Mutating an antibody Fv against a Micrococcales toxin

The binder covers a patch of helix, strand and loop on the toxin component of a Micrococcales toxin-antitoxin system, where hydrophobic side chains lie among charged ones, most of them basic. All structures and outcomes here are computed predictions and may not match real binding.

Target: MRRLHDSARKHFRRDRLTEAGVLYAAQHSLYQVPLDDEDDPRRWLMLGFDDSGRMLELVVLVFDSGDELIIHAMKARPQYLDLLT

Starting Fv: VH: QVQLQESGPGLVKPSETLSLTCSISGVDLEDVYFSWIRQSPGKGLEWIGYITYYGFSQYNPSLKSRLTISVDTSKNQFSLKITSVTAADTAVYYCASGTEDDDWSLAYWGQGTPVTVSS VL: EIVLTQSPATLSVSPGGRASLSCRASQSVDNYLSWYQQKPGQAPRLVIYGASKRATDISPRFSGSRSGTDFNLTISRMQSGDFAVYFCQQNRLFPFTFGQGTKLEIK

A model of the two together, with the target as the first chain:
């Protein structure tokens, strides 16, 4: 199950984000890299486009259970596009 | 007002590890990324790498095998380690950060800390 | 890696004069180019970002421009505080790189 933690909402007003858009970007992420080694939960950086076509950067906790918790979300920096190639 | 301060030993023996810390204040860490940059005598400026507050980093390929950049958000600090140093690592080391408008342009710099690699 | 080539290596200008410094990128960096000023014993100071935008508290005597992969920094009505080394820096593609510098000195 994928959910948002309140910490992921810090930039919602600034970047005009919605919970649905953040969940969409996480579900359809194009780039995923672990931020920690061999932890439970493991932290991941994910890059994905929301439903309006903007690239978001997300930090997601992935538990051994398969549950996911998004703890950071904002409009991705354009230089991160290099990571998609 | 954003302030950065480098700290660490100024002299490191060859083959040992260079270890530096940067303390940062006056900014929300989530809004910026942090860079290490060095300037050696007779050479220009070299971008070592960067790190975000959540710990994503990229390293200059020329240093990647010897380099670790890390962040401690509870202390508002980020750090640099370069292993197996040689005289080529002698430089002034800077920590720096961008602004919300252009994260990759370095608007804020520490004063710099000279590091000499010598026996 | 993107190479930035600055010219000239040294530029001599009389006080009150005009300086024009060049930076050429080995491939497109769009407008992701910055200029830094560095005086002896000091950290670099951002003067121009985004090819042409002045950083906070930078005099309008400083202007930046772009033509393709060629970038220029122009300083008009040179004052004593403007004589320094200037570096260009690209932030389009990692690893981000700096030019080798242009020393701007009193003629």
């Amino acid at each position: 199950m994928r959910r948002l933690h309140d910490s992921a909402r810090k930039h919602f007003r600034r970047d005009r984000l919605t919970e649905a858009g953040v969940l969409y970007a996480a579900q359809h992420s194009l780039y995923q890299v672990p931020l920690d080694d061999e932890d439970d939960p493991r932290r991941w950086l994910m890059l994905g486009f929301d439903d309006s076509g903007r690239m978001l950067e997300l930090v997601v906790l992935v538990f051994d259970s398969g549950d996911e918790l998004i703890i950071h979300a904002m409009k991705a920096r354009p230089q991160y596009l290099d990571l998609l190639t | 007002q954003v302030q950065l301060q480098e700290s660490g030993p100024g002299l490191v023996k060859p083959s040992e590890t260079l270890s530096l810390t940067c303390s940062i204040s006056g900014v929300d860490l989530e809004d910026v990324y942090f860079s290490w940059i060095r300037q050696s005598p007779g050479k220009g400026l070299e971008w070592i790498g960067y790190i975000t507050y959540y710990g994503f980093s990229q390293y200059n390929p020329s240093l990647k095998s010897r380099l670790t950049i890390s962040v401690d958000t509870s202390k508002n600090q980020f750090s640099l380690k370069i292993t197996s140093v040689t005289a080529a690592d002698t430089a002034v080391y800077y920590c720096a950060s961008g602004t919300e408008d252009d994260d990759w342009s370095l608007a804020y710099w520490g004063q710099g800390t000279p590091v000499t690699v010598s026996s | 890696e993107i190479v930035l080539t600055q010219s000239p290596a040294t530029l001599s200008v009389s006080p009150g004069g005009r300086a024009s410094l060049s930076c050429r990128a080995s491939q497109s960096v769009d407008n992701y180019l910055s200029w830094y000023q560095q005086k002896p014993g000091q950290a670099p100071r951002l003067v121009i970002y985004g090819a042409s935008k002045r950083a906070t508290d930078i005099s309008p005597r400083f202007s930046g421009s772009r033509s393709g992969t060629d970038f220029n920094l122009t300083i008009s009505r040179m004052q004593s505080g403007d004589f320094a080394v200037y570096f260009c820096q690209q932030n389009r593609l990692f690893p981000f790189t700096f030019g080798q510098g242009t020393k701007l000195e009193i003629k």

Numbering runs sequentially along each chain, without an antibody scheme. Binder residues are marked heavy or light. Each design is compared with the parent sequence, the best one so far.

Design 1. As a result of heavy D103A/light R92Y, predicted affinity decreases sharply. Heavy D103 in CDR-H3 gives up its salt bridge with target R77, and light R92 in CDR-L3 its bridge with target D82. The alanine only grazes target Q79, and the tyrosine finds no steady partner. Lost charge pairing is the likely cost, though neither mutation is isolated. The parent sequence stays.

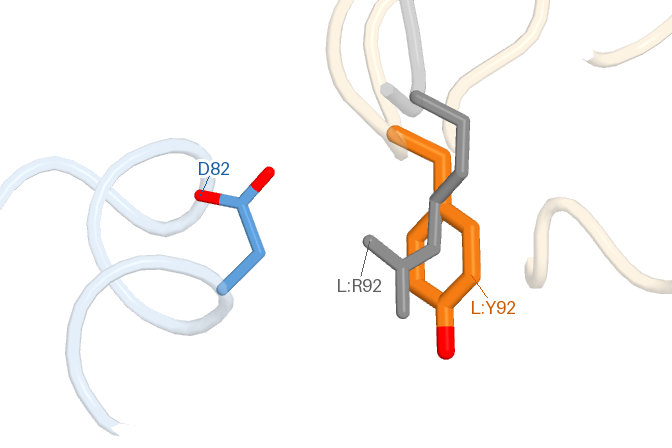
Light R92Y beside target D82, with the old side chain gray, the new one orange and the target blue. Only one of the repeated predictions is pictured each time, with dashes for its possible hydrogen bonds; the text counts only contacts that most of the models share.

Design 2. Once heavy S57A/S105A is made, the modelled interaction with the target is strengthened. Neither position, in CDR-H2 and CDR-H3 respectively, holds a lasting contact before or after, so the effect is probably indirect, perhaps through loop shape. Heavy E100 gains a salt bridge with target K75 while nearing the like charge of target D15, and light Y32 settles against target P78. Heavy W104 loses its hydrogen bond to target Q79. Both alanines enter the parent sequence.

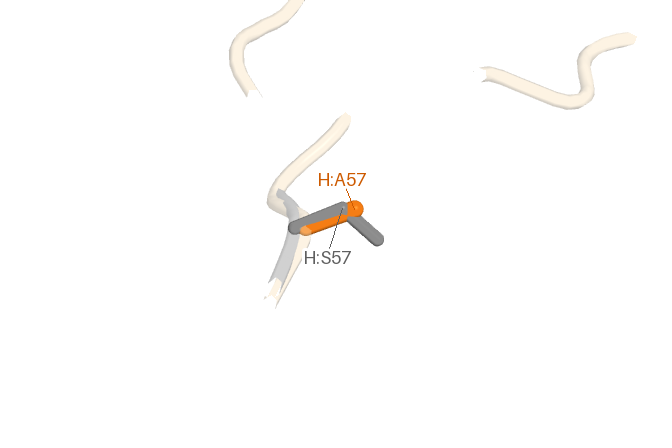
Heavy S57A, with no target residue near enough to draw.

Design 3. The verdict on heavy F56Y/light L93I is reduced predicted binding. Tyrosine at heavy 56 in CDR-H2 meets the same target residues as phenylalanine: V33, L35, L45, Y80 and L83. Light 93 still just brushes target D82. A hydroxyl may be unwelcome in such a hydrophobic pocket, but the contacts show no clear cause. Neither mutation is kept.

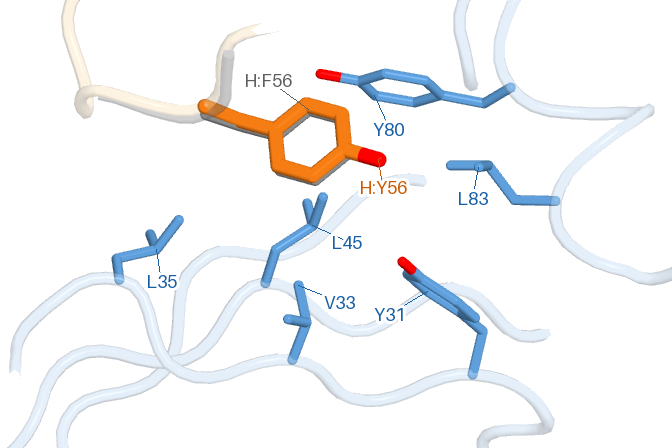
Heavy F56Y among target Y31, V33, L35, L45, Y80 and L83.

Design 4. With heavy Y33E/W104Y, expected affinity roughly holds. The glutamate in CDR-H1 turns a marginal contact with target R77 into a salt bridge. Heavy W104 lies across target M74, R77, P78 and Q79, whereas the smaller tyrosine retains only R77. The new charge pair may offset the lost packing. The parent sequence is unchanged.

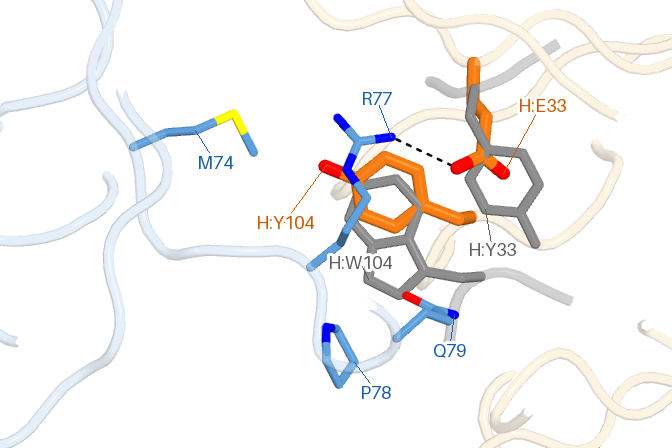
Heavy Y33E/W104Y with target M74, R77, P78 and Q79.

Design 5. Once heavy G55F/light L93K is made, the computed interaction is badly undermined. Both positions gain contact, the phenylalanine with target L35 and the lysine with target D82. However, heavy Y53 loses its hydrogen bond to target H72, and heavy D31 switches its salt bridge from target R14 to K10. CDR-H2 may need the backbone freedom of glycine here. The design is dropped.

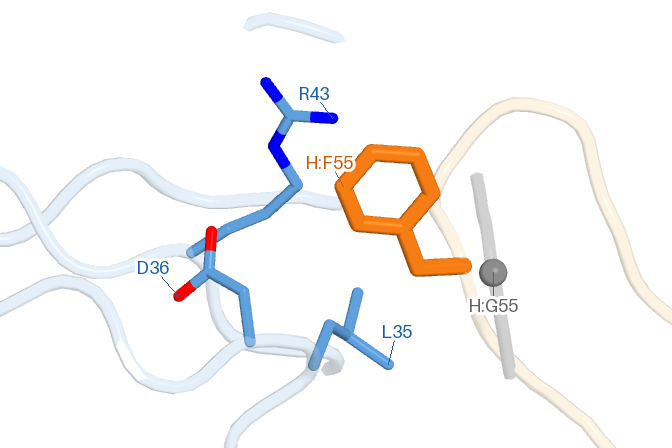
Heavy G55F near target L35, D36 and R43.

Design 6. The verdict on heavy D28Q/light L93R is essentially unchanged predicted binding. Neutral glutamine in CDR-H1 loses the aspartate's salt bridge with target K10, while the long arginine in CDR-L3 forms one with target D82. Heavy E30 and D31 also lose contacts with target H11. Gains and losses plausibly cancel, and the parent sequence stands.

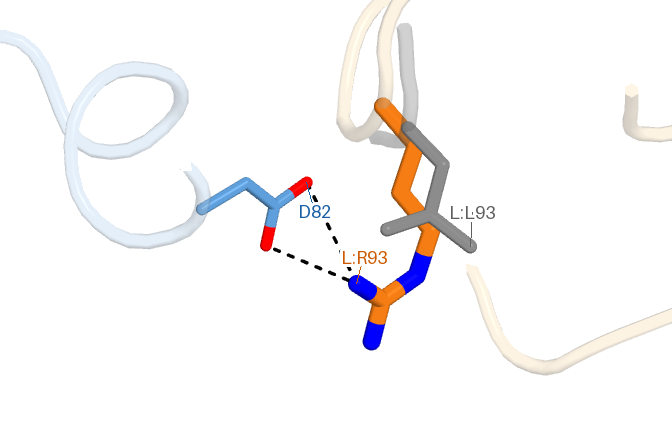
Light L93R beside target D82.

Design 7. As a result of heavy D31S/T52L, modelled affinity falls steeply. Heavy D31 offers a hydrogen bond to target H11 and a salt bridge to target R14, and serine keeps neither. Leucine in CDR-H2 presses against target R77 and Y80, which threonine hardly reaches. The lost charge, the added bulk or both could be responsible. Neither mutation carries forward.

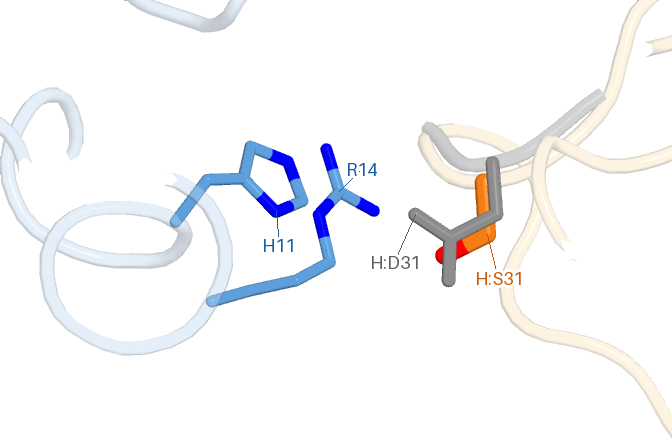
Heavy D31S with target H11 and R14.

Design 8. Once heavy Y53W/Y54H is made, the predicted interaction is greatly weakened. Tryptophan still rests on target H72 but lacks the tyrosine's hydrogen bond to it. Histidine keeps target L35, V59 and the backbone hydrogen bond to R43, yet loses packing with L45 and H72 and hydrogen bonds to E57 and Y80. It seems too short to replace a ring with a hydroxyl at its tip. Both tyrosines stay.

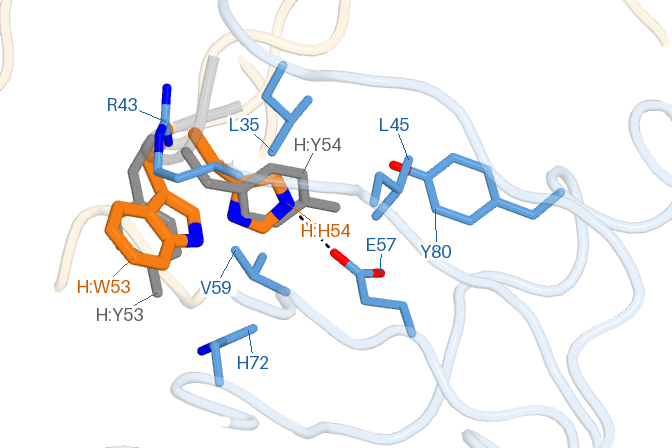
Heavy Y53W/Y54H among target L35, R43, L45, E57, V59, H72 and Y80.

Design 9. The verdict on heavy Y50V/light R92Y is improved predicted binding. Valine in CDR-H2 gives up a faint contact with target Y80, and light 92 trades its salt bridge with target D82 for packing against P78, a good partner for an aromatic ring. Heavy Y54 gains a hydrogen bond to target R77, and heavy E100 replaces heavy D28 in pairing with target K10. Light Y92 has no steady contact in design 1, so its value apparently depends on its surroundings. This becomes the parent sequence.

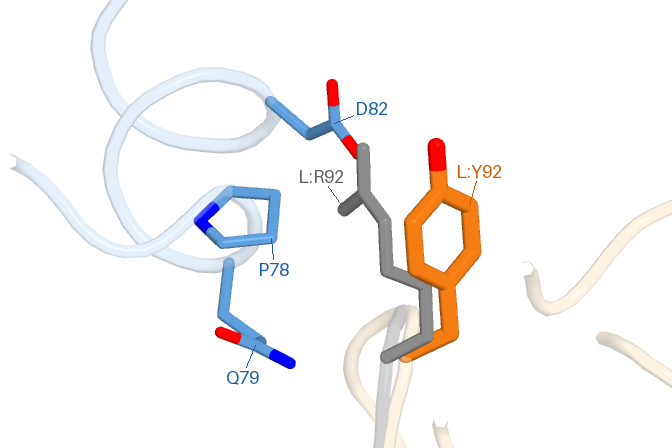
Light R92Y near target P78, Q79 and D82, with the old binder laid onto the new pose.

Design 10. As a result of heavy E30D/D102V, computed affinity decreases. The shorter aspartate in CDR-H1 touches target K10, but the backbone hydrogen bond is gone. Heavy 102 has no stable contact in either form, yet nearby heavy E100 and D101 lose their salt bridges with target K10 and R14, suggesting a disturbed CDR-H3. The design is set aside.

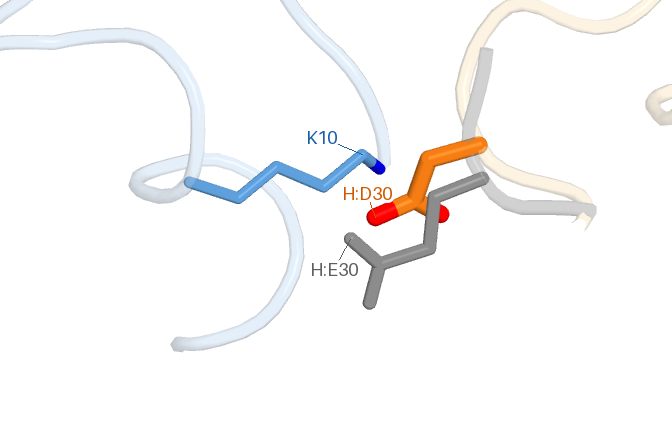
Heavy E30D beside target K10, with the old binder laid onto the new pose.

Design 11. Once heavy V50Y/D103G is made, the modelled interaction is undermined. The restored tyrosine leans on target Y80, while heavy 103 stays disengaged. The pose shifts, recovering older CDR-H1 contacts but breaking the links from heavy Y54 to target R77 and heavy E100 to target K10. Either the larger ring or a more flexible CDR-H3 could explain this. The parent sequence stays.

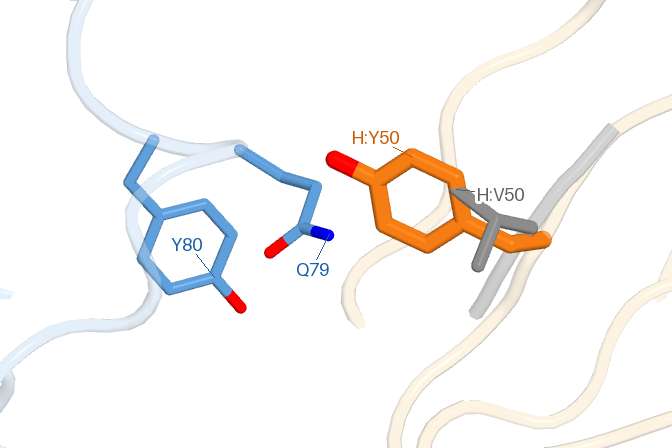
Heavy V50Y near target Q79 and Y80, with the old binder laid onto the new pose.

Design 12. The verdict on heavy Y54M/light Y92Q is greatly reduced predicted binding. In the parent sequence, heavy Y54 fits against target L35, V59 and H72 and hydrogen bonds to R77 and Y80, while light Y92 covers target P78. The variant cannot be placed reliably, so its contacts are unknown. Removing these rings is a plausible cause, and both are retained.

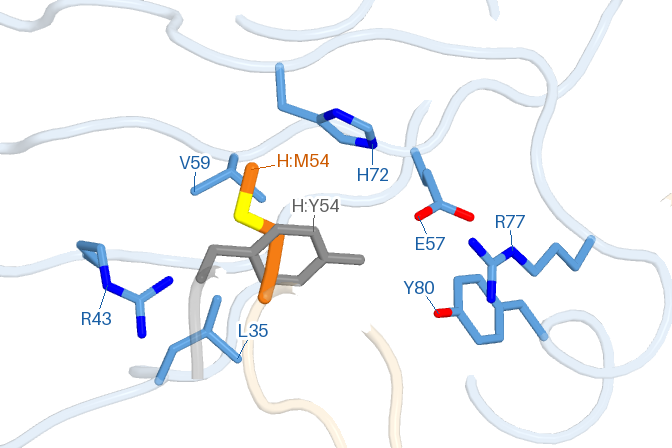
Heavy Y54M with target L35, R43, E57, V59, H72, R77 and Y80.

Design 13. As a result of heavy E100A/light Y92R, expected affinity drops sharply. Alanine loses the glutamate's salt bridge with target K10, hydrogen bond to H11 and packing with M74. Arginine leaves target P78 and pairs again with D82, and the pose moves. Heavy E30 now bridges to target K10, apparently without making up the loss. The design is dropped.

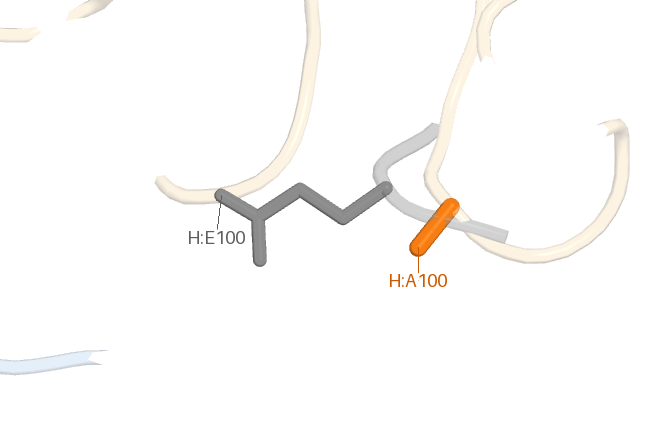
Heavy E100A, with the old binder laid onto the new pose and no target residue near enough to draw.

Design 14. Once light Y32K/N91D is made, the predicted interaction is weakened. Lysine in CDR-L1 loses the ring's contact with target P78. Light 91 keeps its backbone hydrogen bond to target Q79 despite the new charge. Heavy E100 also loses its bridge with target K10, which may add to the cost. Neither mutation is kept.

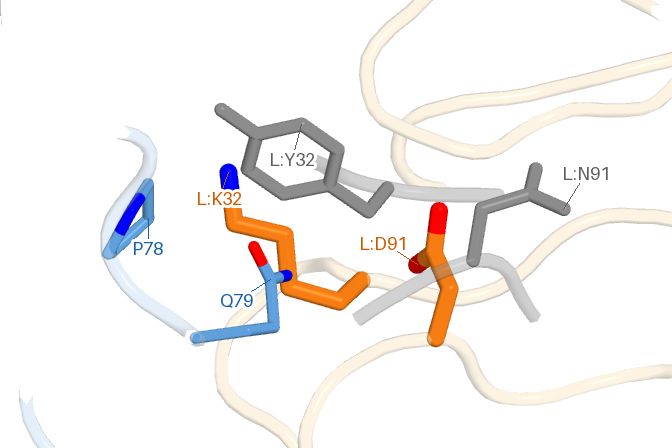
Light Y32K/N91D beside target P78 and Q79.

Design 15. The verdict on heavy F56L/light Y92H is much poorer computed binding. Leucine reaches target L35 and Y80 but no longer L45 or L83, probably underfilling the pocket. Histidine leaves target P78 and only skims Q79 and D82. Both mutations thin the packing, and the parent sequence stands.

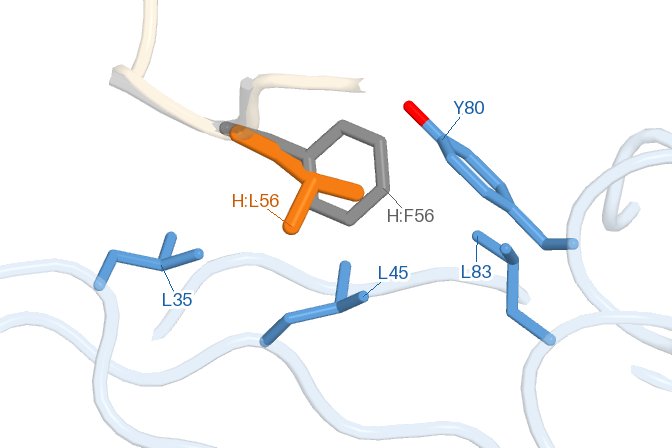
Heavy F56L among target L35, L45, Y80 and L83.

Design 16. As a result of heavy Y54P/F56M, predicted affinity decreases greatly. The rings that cover the hydrophobic patch around target L35 are removed, along with the tyrosine hydroxyl, and proline may also distort CDR-H2. No trustworthy pose emerges to show new contacts. The design is discarded.

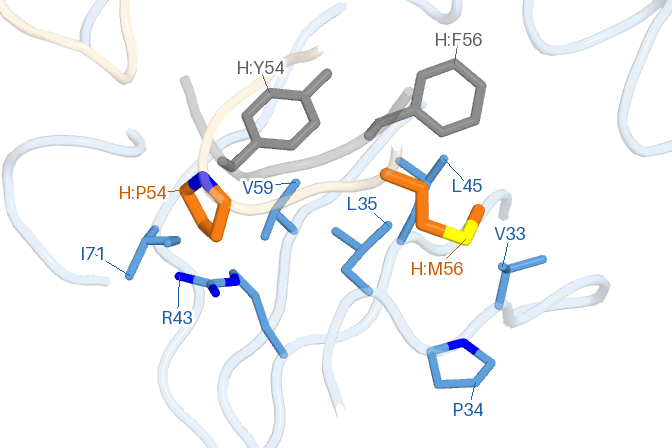
Heavy Y54P/F56M laid onto the earlier design's pose, near target V33, P34, L35, R43, L45, V59 and I71.

The best overall is design 9, which carries heavy Y50V/S57A/S105A and light R92Y. It is predicted to bind far better than the start, with a confidently modelled interface.

Final Fv: VH: QVQLQESGPGLVKPSETLSLTCSISGVDLEDVYFSWIRQSPGKGLEWIGVITYYGFAQYNPSLKSRLTISVDTSKNQFSLKITSVTAADTAVYYCASGTEDDDWALAYWGQGTPVTVSS VL: EIVLTQSPATLSVSPGGRASLSCRASQSVDNYLSWYQQKPGQAPRLVIYGASKRATDISPRFSGSRSGTDFNLTISRMQSGDFAVYFCQQNYLFPFTFGQGTKLEIK

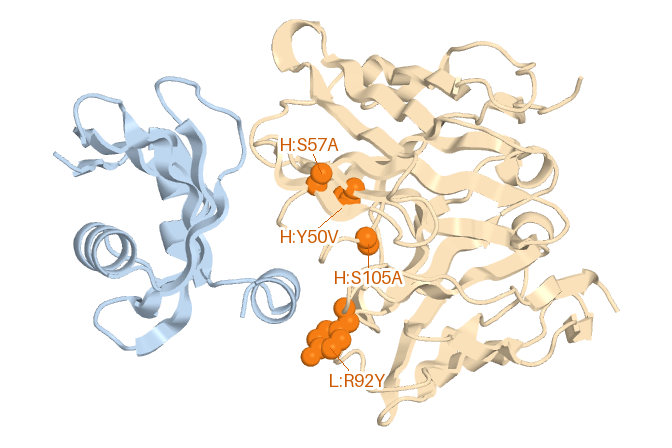
The final complex, with the target pale blue, the binder pale orange and side chains that differ from the start as orange spheres.

The predictions favor an aromatic core in CDR-H2: tyrosine at heavy 54, combining packing with hydrogen bonds, and phenylalanine at heavy 56 against target L35, L45, Y80 and L83. Further rings cover target R77 to Y80, with heavy W104 along that stretch and light Y32 and Y92 on target P78. Acidic heavy E100 and D101 complement target K10 and R14. Valine at heavy 50 and alanines at heavy 57 and 105 accompany the favored pose without steady contacts of their own.

Because the mutations come in pairs, these individual preferences remain inferences. The predictions disfavor designs that shrink the rings at heavy 54 or 56, add a hydroxyl at heavy 56, put bulk at heavy 52 or 55, or strip the acids facing the target's basic residues. A new salt bridge that comes with lost contacts elsewhere is no assurance of better predicted binding.